# Reading the interface between a minibinder and a DUF4170 protein

The target is a DUF4170 domain-containing protein from Alphaproteobacteria.

Target sequence: MVLCMASFWVIGGEYTDTTFTKLIAGKKKEKYGPFRTYDQAFAIWSEKSWKTFDDCFIRYKIIKKKSR

Starting binder: MTKEEILKAFKSLDKETAKKVFKELTKSNFSKEELKEISKEMTEWYDEMSKTQGDKSKIIISMYLHIQDLIEMKLEARS

This is the structural model for those sequences.
């Protein structure tokens, strides 16, 4: 279903600084999904964030995509 | 944990204590208003600490950013 179906993704990785605007060169961008619910994405986001809690250059976020 | 306990634990600036706060917040059922209050008080304290500190250690920066992201994610779940 392309049009009205929502999907959730967890995206992130290691950035060059704490503005989280540019991923560090040579590092793979991380992307997990699609998930049907926010709660499923949140579980993954939480796990990834916990494991990288002490690295201020690693950040993940949840993205909601409606047409995709 | 209560709001006051969470704030006290964050202010200890201990990594293992902050990781515990992250886990407890993840499982918590704080209201939207409580989450906003916790975020505001942490930010005010963090900003005030910045005025009296030179460069913050990377772990302190990481603790703050990760916990703020967690609060934001929980608030979005309820919006």
């Amino acid at each position: 279903m392309v049009l009205c179906m929502a999907s959730f993704w967890v995206i992130g990785g290691e950035y060059t600084d704490t503005t989280f605007t540019k991923l560090i060169a040579g590092k793979k961008k991380e992307k997990y999904g699609p998930f049907r619910t926010y709660d499923q994405a949140f579980a993954i986001w939480s796990e990834k964030s916990w494991k990288t809690f002490d690295d201020c250059f690693i950040r993940y976020k949840i993205i909601k995509k409606k047409s995709r | 944990m209560t709001k006051e306990e969470i704030l006290k634990a964050f202010k200890s600036l201990d990594k293992e204590t902050a990781k515990k706060v992250f886990k407890e917040l993840t499982k918590s059922n704080f209201s939207k208003e409580e989450l906003k209050e916790i975020s505001k008080e942490m930010t005010e304290w963090y900003d005030e600490m910045s005025k009296t500190q030179g460069d913050k250690s990377k772990i302190i920066i990481s603790m703050y950013l990760h916990i703020q992201d967690l609060i934001e994610m929980k608030l979005e779940a309820r919006s």

All structures and outcomes here are predicted rather than measured, and real binding may differ.

## The target's F53 loop and neighboring helix

What happens with I61N/H66T? In the starting binder, our first reference, I61 touches target C56, while H66 lies against S49 and F53 and hydrogen-bonds to the T52 backbone. The variant ranks far lower. N61 makes no lasting contact and T66 keeps only F53, so either loss could be responsible.

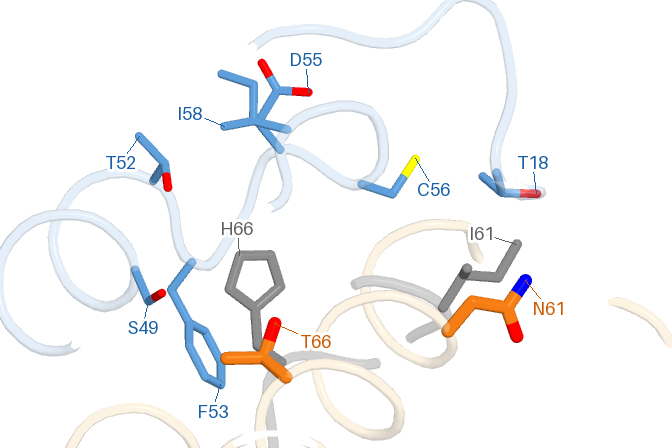
H66T and I61N, with old side chains in gray, new ones in orange, and target residues including T52, F53 and C56 in blue. Here and below, any dashes link polar atoms that lie close in one sampled model; a bond that most other predictions lack is treated as absent in the text.

Binder D69 forms a salt bridge with target R59 and touches W45, and binder L70 meets F42 and W45. How does D69A/L70F fare? It comes out behind in the prediction. F70 keeps leucine's partners, but A69 cannot pair with arginine's charge, making the lost bridge a plausible cause.

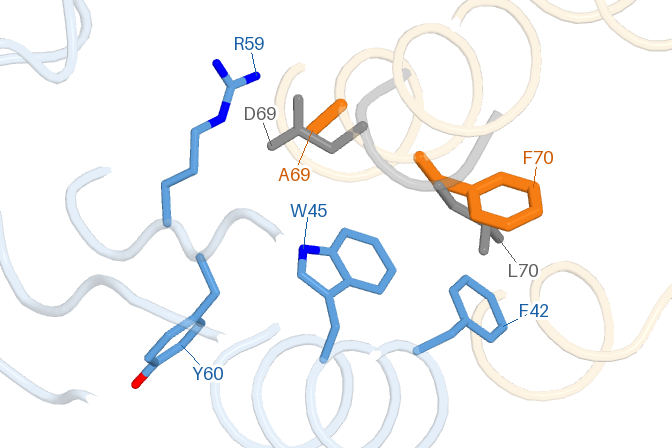
L70F and D69A beside target F42, W45 and R59.

What about K19R/F22L/H66F/E76D? Besides H66, this replaces binder K19, on target W50 and F53; F22, amid W45, S49, W50 and F53; and E76, on Y38. The result falls far behind. R19 and L22 retain only W50, and D76 leaves Y38. F66 reaches more aromatic residues but loses the backbone bond. No single edit can be blamed.

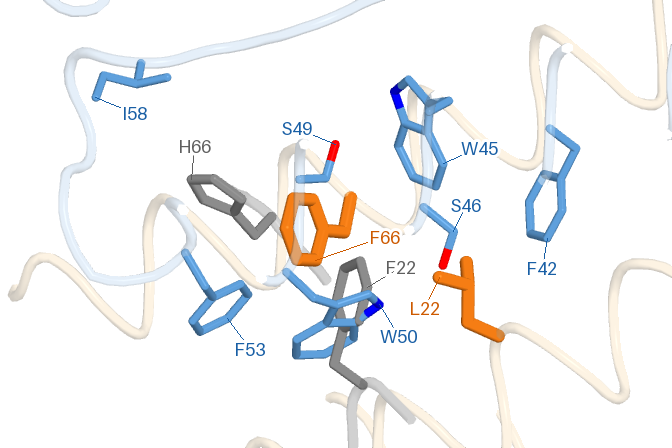
H66F and F22L among target W45, S49, W50 and F53.

Where does S62A/H66K/I67F/M73L land? Near H66 and its T52 bond, binder S62 hydrogen-bonds to the backbone of target F53, D55 and C56. Binder I67 touches F53, and M73 meets F42, W45 and I62. The variant ranks higher and becomes the reference. A62 gives up serine's bonds, F67 and L73 keep their predecessors' partners, and K66 bonds to the backbone of target T52, D55 and I58. Lysine's flexible, positive tip probably suits these carbonyl oxygens, though its contribution is not isolated.

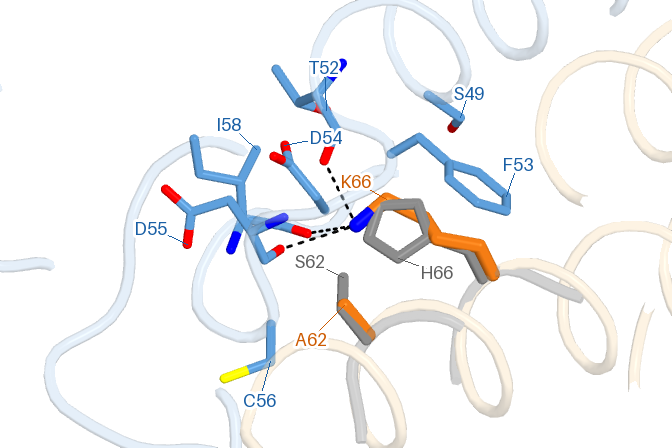
H66K and S62A with target T52, F53, D55, C56 and I58.

Binder K15 forms a salt bridge with target D54, and binder F67 rests on F53. What does K15R/F67Q do? It ranks lower. Both new residues keep those partners, although binder K66 loses target S49. Polar glutamine may be a poorer neighbor for the F53 ring.

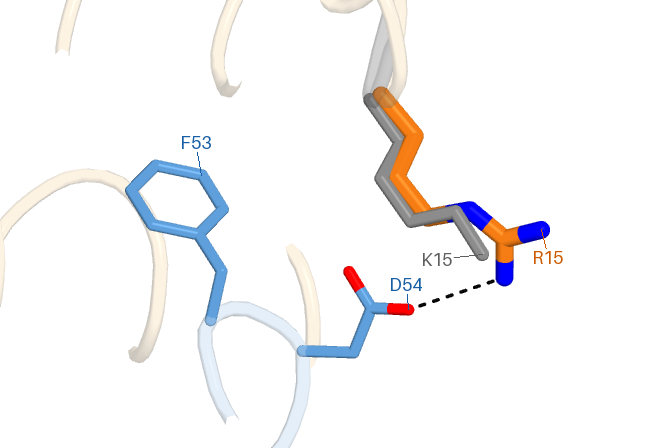
K15R near target F53 and D54.

And A18G/D55G? Binder A18 touches target F53, while the binder's own D55 sits in a loop without a steady target partner. This variant comes out ahead, and both glycines join the reference. G18 only grazes F53 and G55 gains no partner, so the contacts do not explain the improvement.

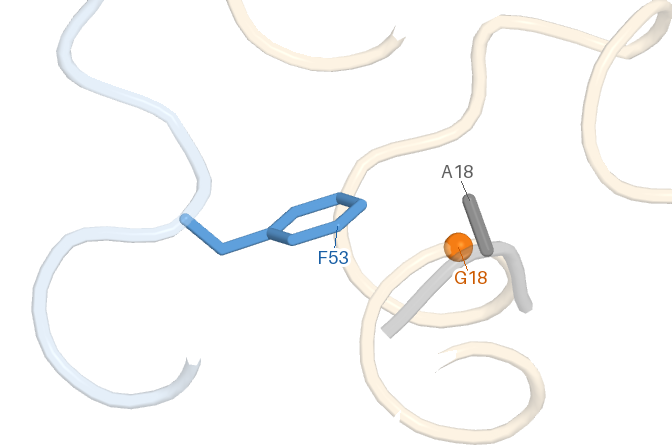
A18G beside target F53.

## Around target W50, C56 and F57

What follows from F22M/K58V, given that binder F22 meets target W45, S49, W50 and F53, and binder K58 lies along C56 and F57? The ranking drops steeply. M22 loses S49, V58 loses F57, and binder K19 loses its backbone bond to W50. A flexible chain may fill the aromatic site less well than a ring, and valine may be too short.

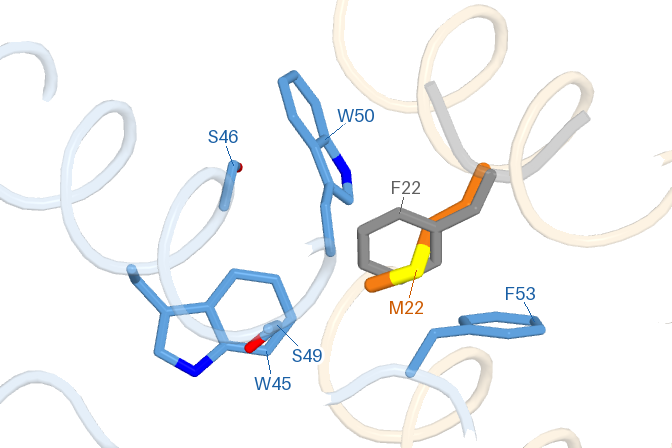
F22M among target W45, S49, W50 and F53.

How about K58L/E76A, which replaces that same lysine on target C56 and F57, along with a glutamate that now just brushes Y38? The prediction is about level, and the reference stays. L58 keeps both partners, and A76 remains marginal. Position 58 seems to need hydrocarbon reach more than charge.

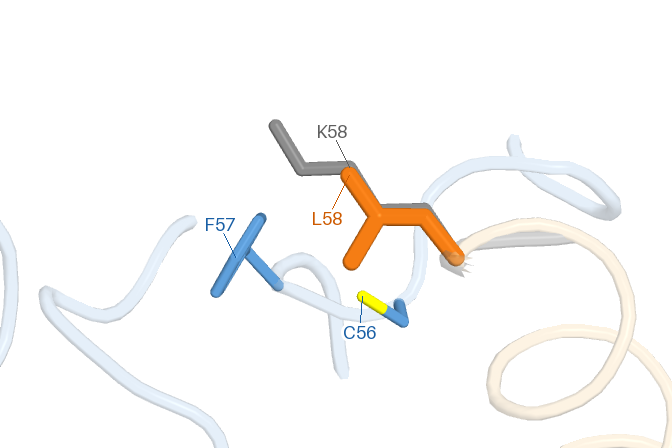
K58L against target C56 and F57.

Where would you place F22R/K58N/A62D/L65I? Alongside F22 in the aromatic site and K58 on C56 and F57, it changes binder A62, against target D54, D55 and C56, and binder L65, against F20. It ranks far lower. R22 hydrogen-bonds to S46 but keeps only W50 of the ring's partners, N58 loses F57, and I65 adds R59. D62 bonds to the D54 backbone, yet brings negative charge to an acidic loop. Lost packing and repulsion could both contribute.

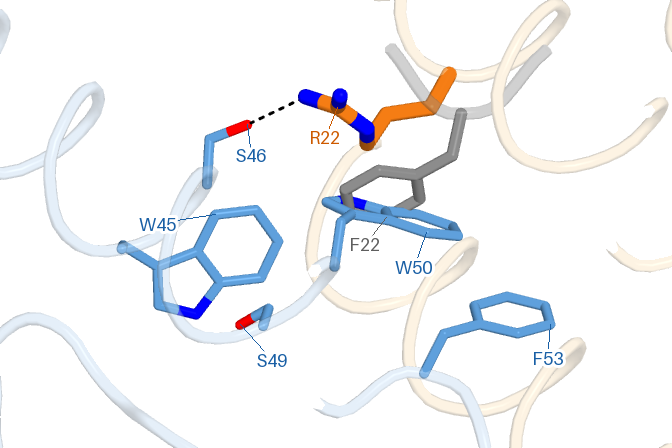
F22R with target W45, S46, W50 and F53.

Binder G18 skims target F53, K19 lies on W50 and F53, and A62 and K66 engage the loop around target D55. What comes of G18I/K19F/A62Y/K66F? The variant comes out far behind, with the binder in a different pose. I18 has no steady contact, while F19, Y62 and F66 all reach target W45. The larger side chains probably cannot fit the earlier arrangement.

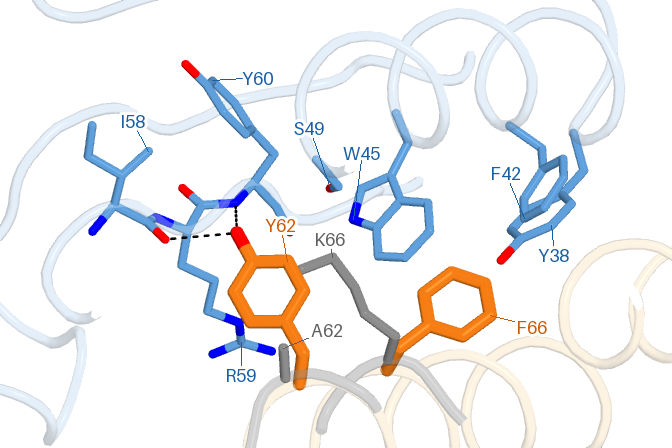
A62Y and K66F near target F42, W45, I58 and R59, with the old binder laid onto the new pose.

## The rim and the binder's outer surface

Does E34Q/I60F matter, when neither binder residue steadily touches the target? The ranking hardly moves, and the edits are not kept. Q34 and F60 also make no lasting contact, which probably explains the tie.

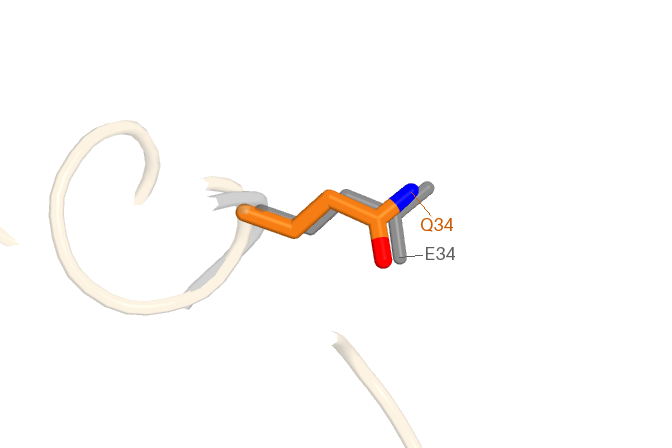
E34Q, with no target residue close enough to draw.

What of K19R/A62D/D69A/A77Q? Binder K19 meets target W50 and F53, A62 faces the acidic loop, D69 pairs with R59, and A77 touches Y38. This one ranks far below the reference. R19 adds a hydrogen bond to the W50 backbone and Q77 bonds to D39, but the salt bridges to target R59 and D54 both vanish, and D62 touches only C56. The new bonds apparently cannot offset those losses.

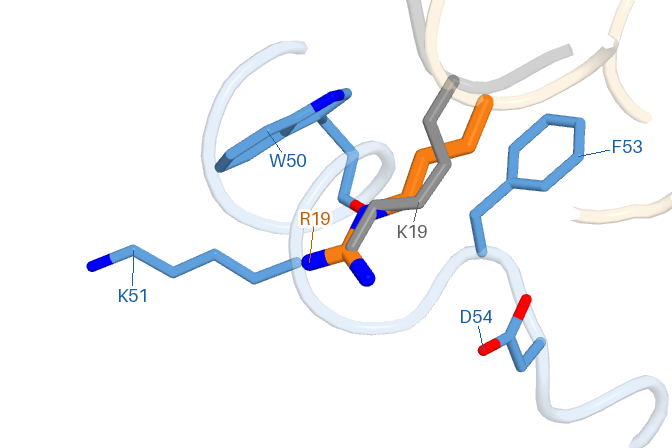
K19R near target W50, K51, F53 and D54.

How does K58L/L65T/E76A/A77G compare? Binder K58 covers target C56 and F57, L65 meets F20, and E76 and A77 sit by Y38. It finishes roughly even, leaving the reference in place. L58 keeps its partners, T65 touches F20 and R59, and A76 and G77 only skim Y38. These outer positions appear tolerant.

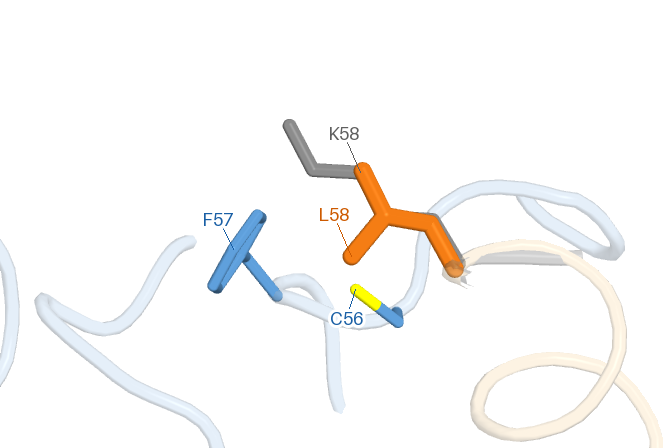
K58L alongside target C56 and F57.

Binder K15 and I59 both touch target D54, the lysine through a salt bridge. What should K15R/I59L give? It ranks about the same and is not carried forward. Both contacts persist, bridge included. Since K15R is tolerated here, F67Q becomes the likelier cause of the K15R/F67Q setback.

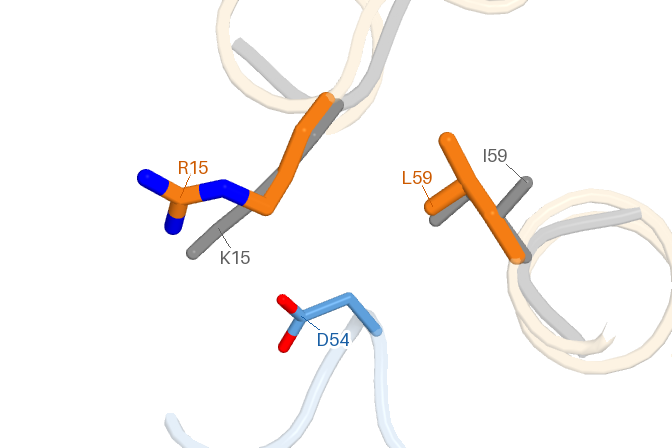
K15R and I59L around target D54.

And K23A/Q53N, where binder K23 leans on target W50 and binder Q53 has no steady partner? Neither design pulls ahead, so the reference stands. A23 nearly loses W50 and N53 gains nothing, suggesting that this lysine's contact adds little.

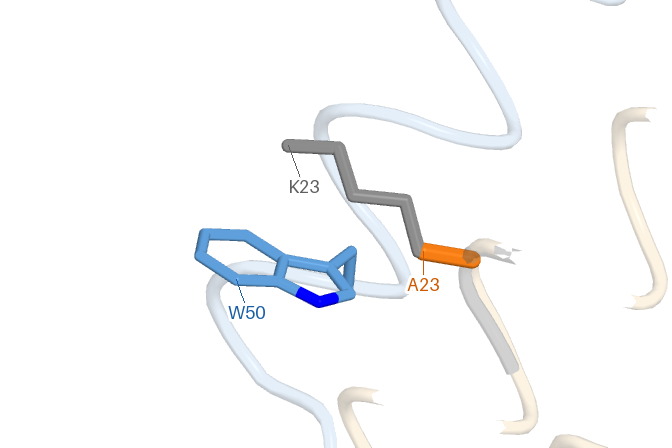
K23A beside target W50.

What do you expect of K3A/K32R/D47N/A77G? Of these binder residues, only A77 has a steady partner, target Y38. The prediction is essentially unchanged, and so is the choice of reference. G77 retains a glancing contact and the others stay clear, so the methyl group at 77 seems dispensable.

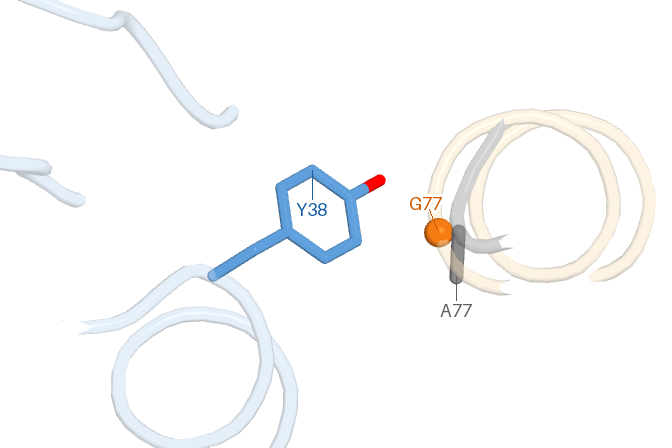
A77G next to target Y38.

## From the target's loop backbone to Y38

Binder K66 bonds to the backbone of target T52, D55 and I58, L73 nestles against F42, W45 and I62, and E76 and A77 border Y38. How does K66I/L73N/E76R/A77S rank? It comes out far behind. I66 still touches S49 and F53, but its side chain cannot donate hydrogen bonds. N73 loses W45, while S77 stays on Y38. New bonds from N73 to Y38 and from R76 to the I62 backbone seem insufficient compensation.

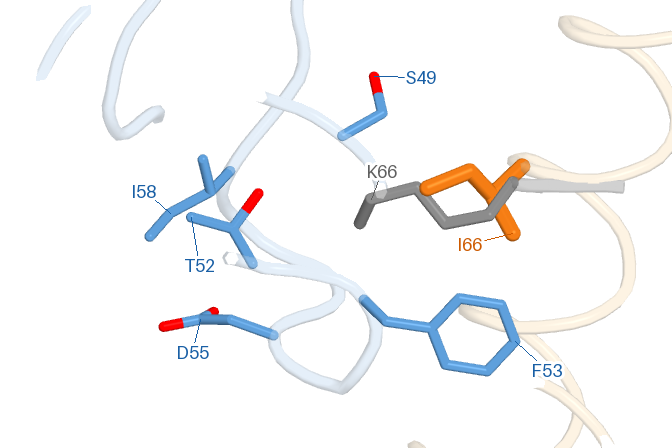
K66I with target S49, T52, F53, D55 and I58.

What does G18L/K66V do, replacing the glycine at the edge of target F53 and the lysine bonded to the loop backbone? It ranks much lower. Both new residues touch F53, but lysine's bonds are gone, binder I59 and A62 lose target D54, and binder I61 loses C56. Missing bonds, crowding at 18, or both may loosen the fit.

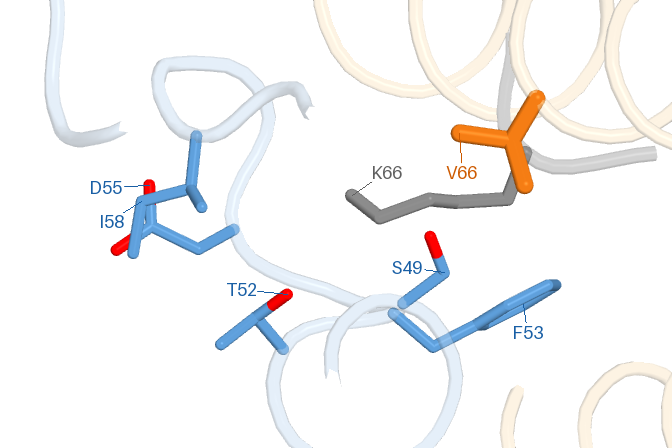
K66V facing target T52, F53, D55 and I58.

Where does F22Y/L73Y fall, with binder F22 among target W45, S49, W50 and F53, and binder L73 against F42, W45 and I62? It comes out behind. Y73 adds packing against Y38 and K61 and a bond to the I62 backbone, but Y22 loses W45 and S49. The hydroxyl may fit the aromatic site poorly, although the edits cannot be separated.

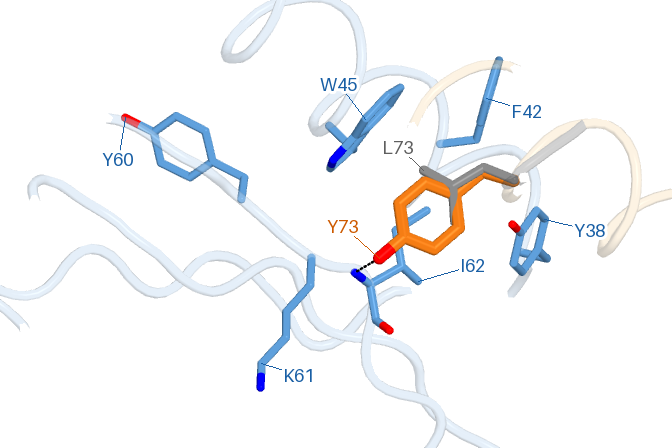
L73Y among target Y38, F42, W45, K61 and I62.

## The interface as a whole

The best design overall carries A18G/D55G/S62A/H66K/I67F/M73L. It ranks higher than the start, and its interface is predicted with confidence.

Final binder: MTKEEILKAFKSLDKETGKKVFKELTKSNFSKEELKEISKEMTEWYDEMSKTQGGKSKIIIAMYLKFQDLIELKLEARS

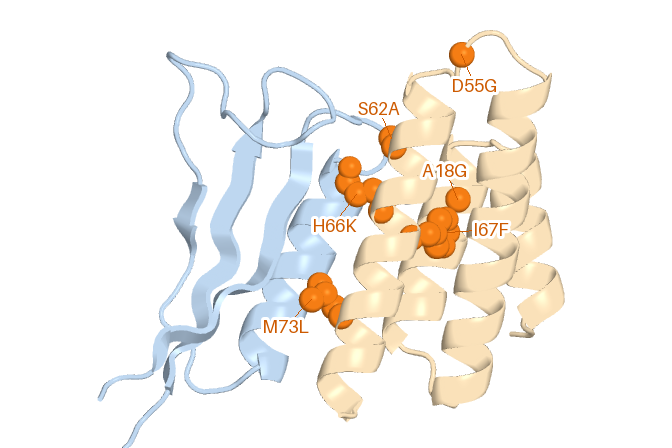
The final complex, with the target pale blue, the binder pale orange and side chains that differ from the start as orange spheres.

What does this target want? Because edits always come in groups, each preference is an inference. At the target's F53 loop, the predictions favor lysine at binder position 66 to donate hydrogen bonds to the backbone, a small uncharged residue at 62, and little bulk at 18. On the aromatic surface of F42, W45, W50 and F53, they favor phenylalanine at binder positions 22 and 67 and leucine at 70 and 73. They also favor an acid at 69 opposite target R59, a positive residue at 15 opposite D54, and enough length at 58 to reach F57.

Binder positions 23, 76 and 77 tolerate smaller side chains. The predictions argue against replacing F22, putting a short or nonpolar residue at 66, adding acid or bulk at 62, and trading these central interactions for extra contacts at the rim.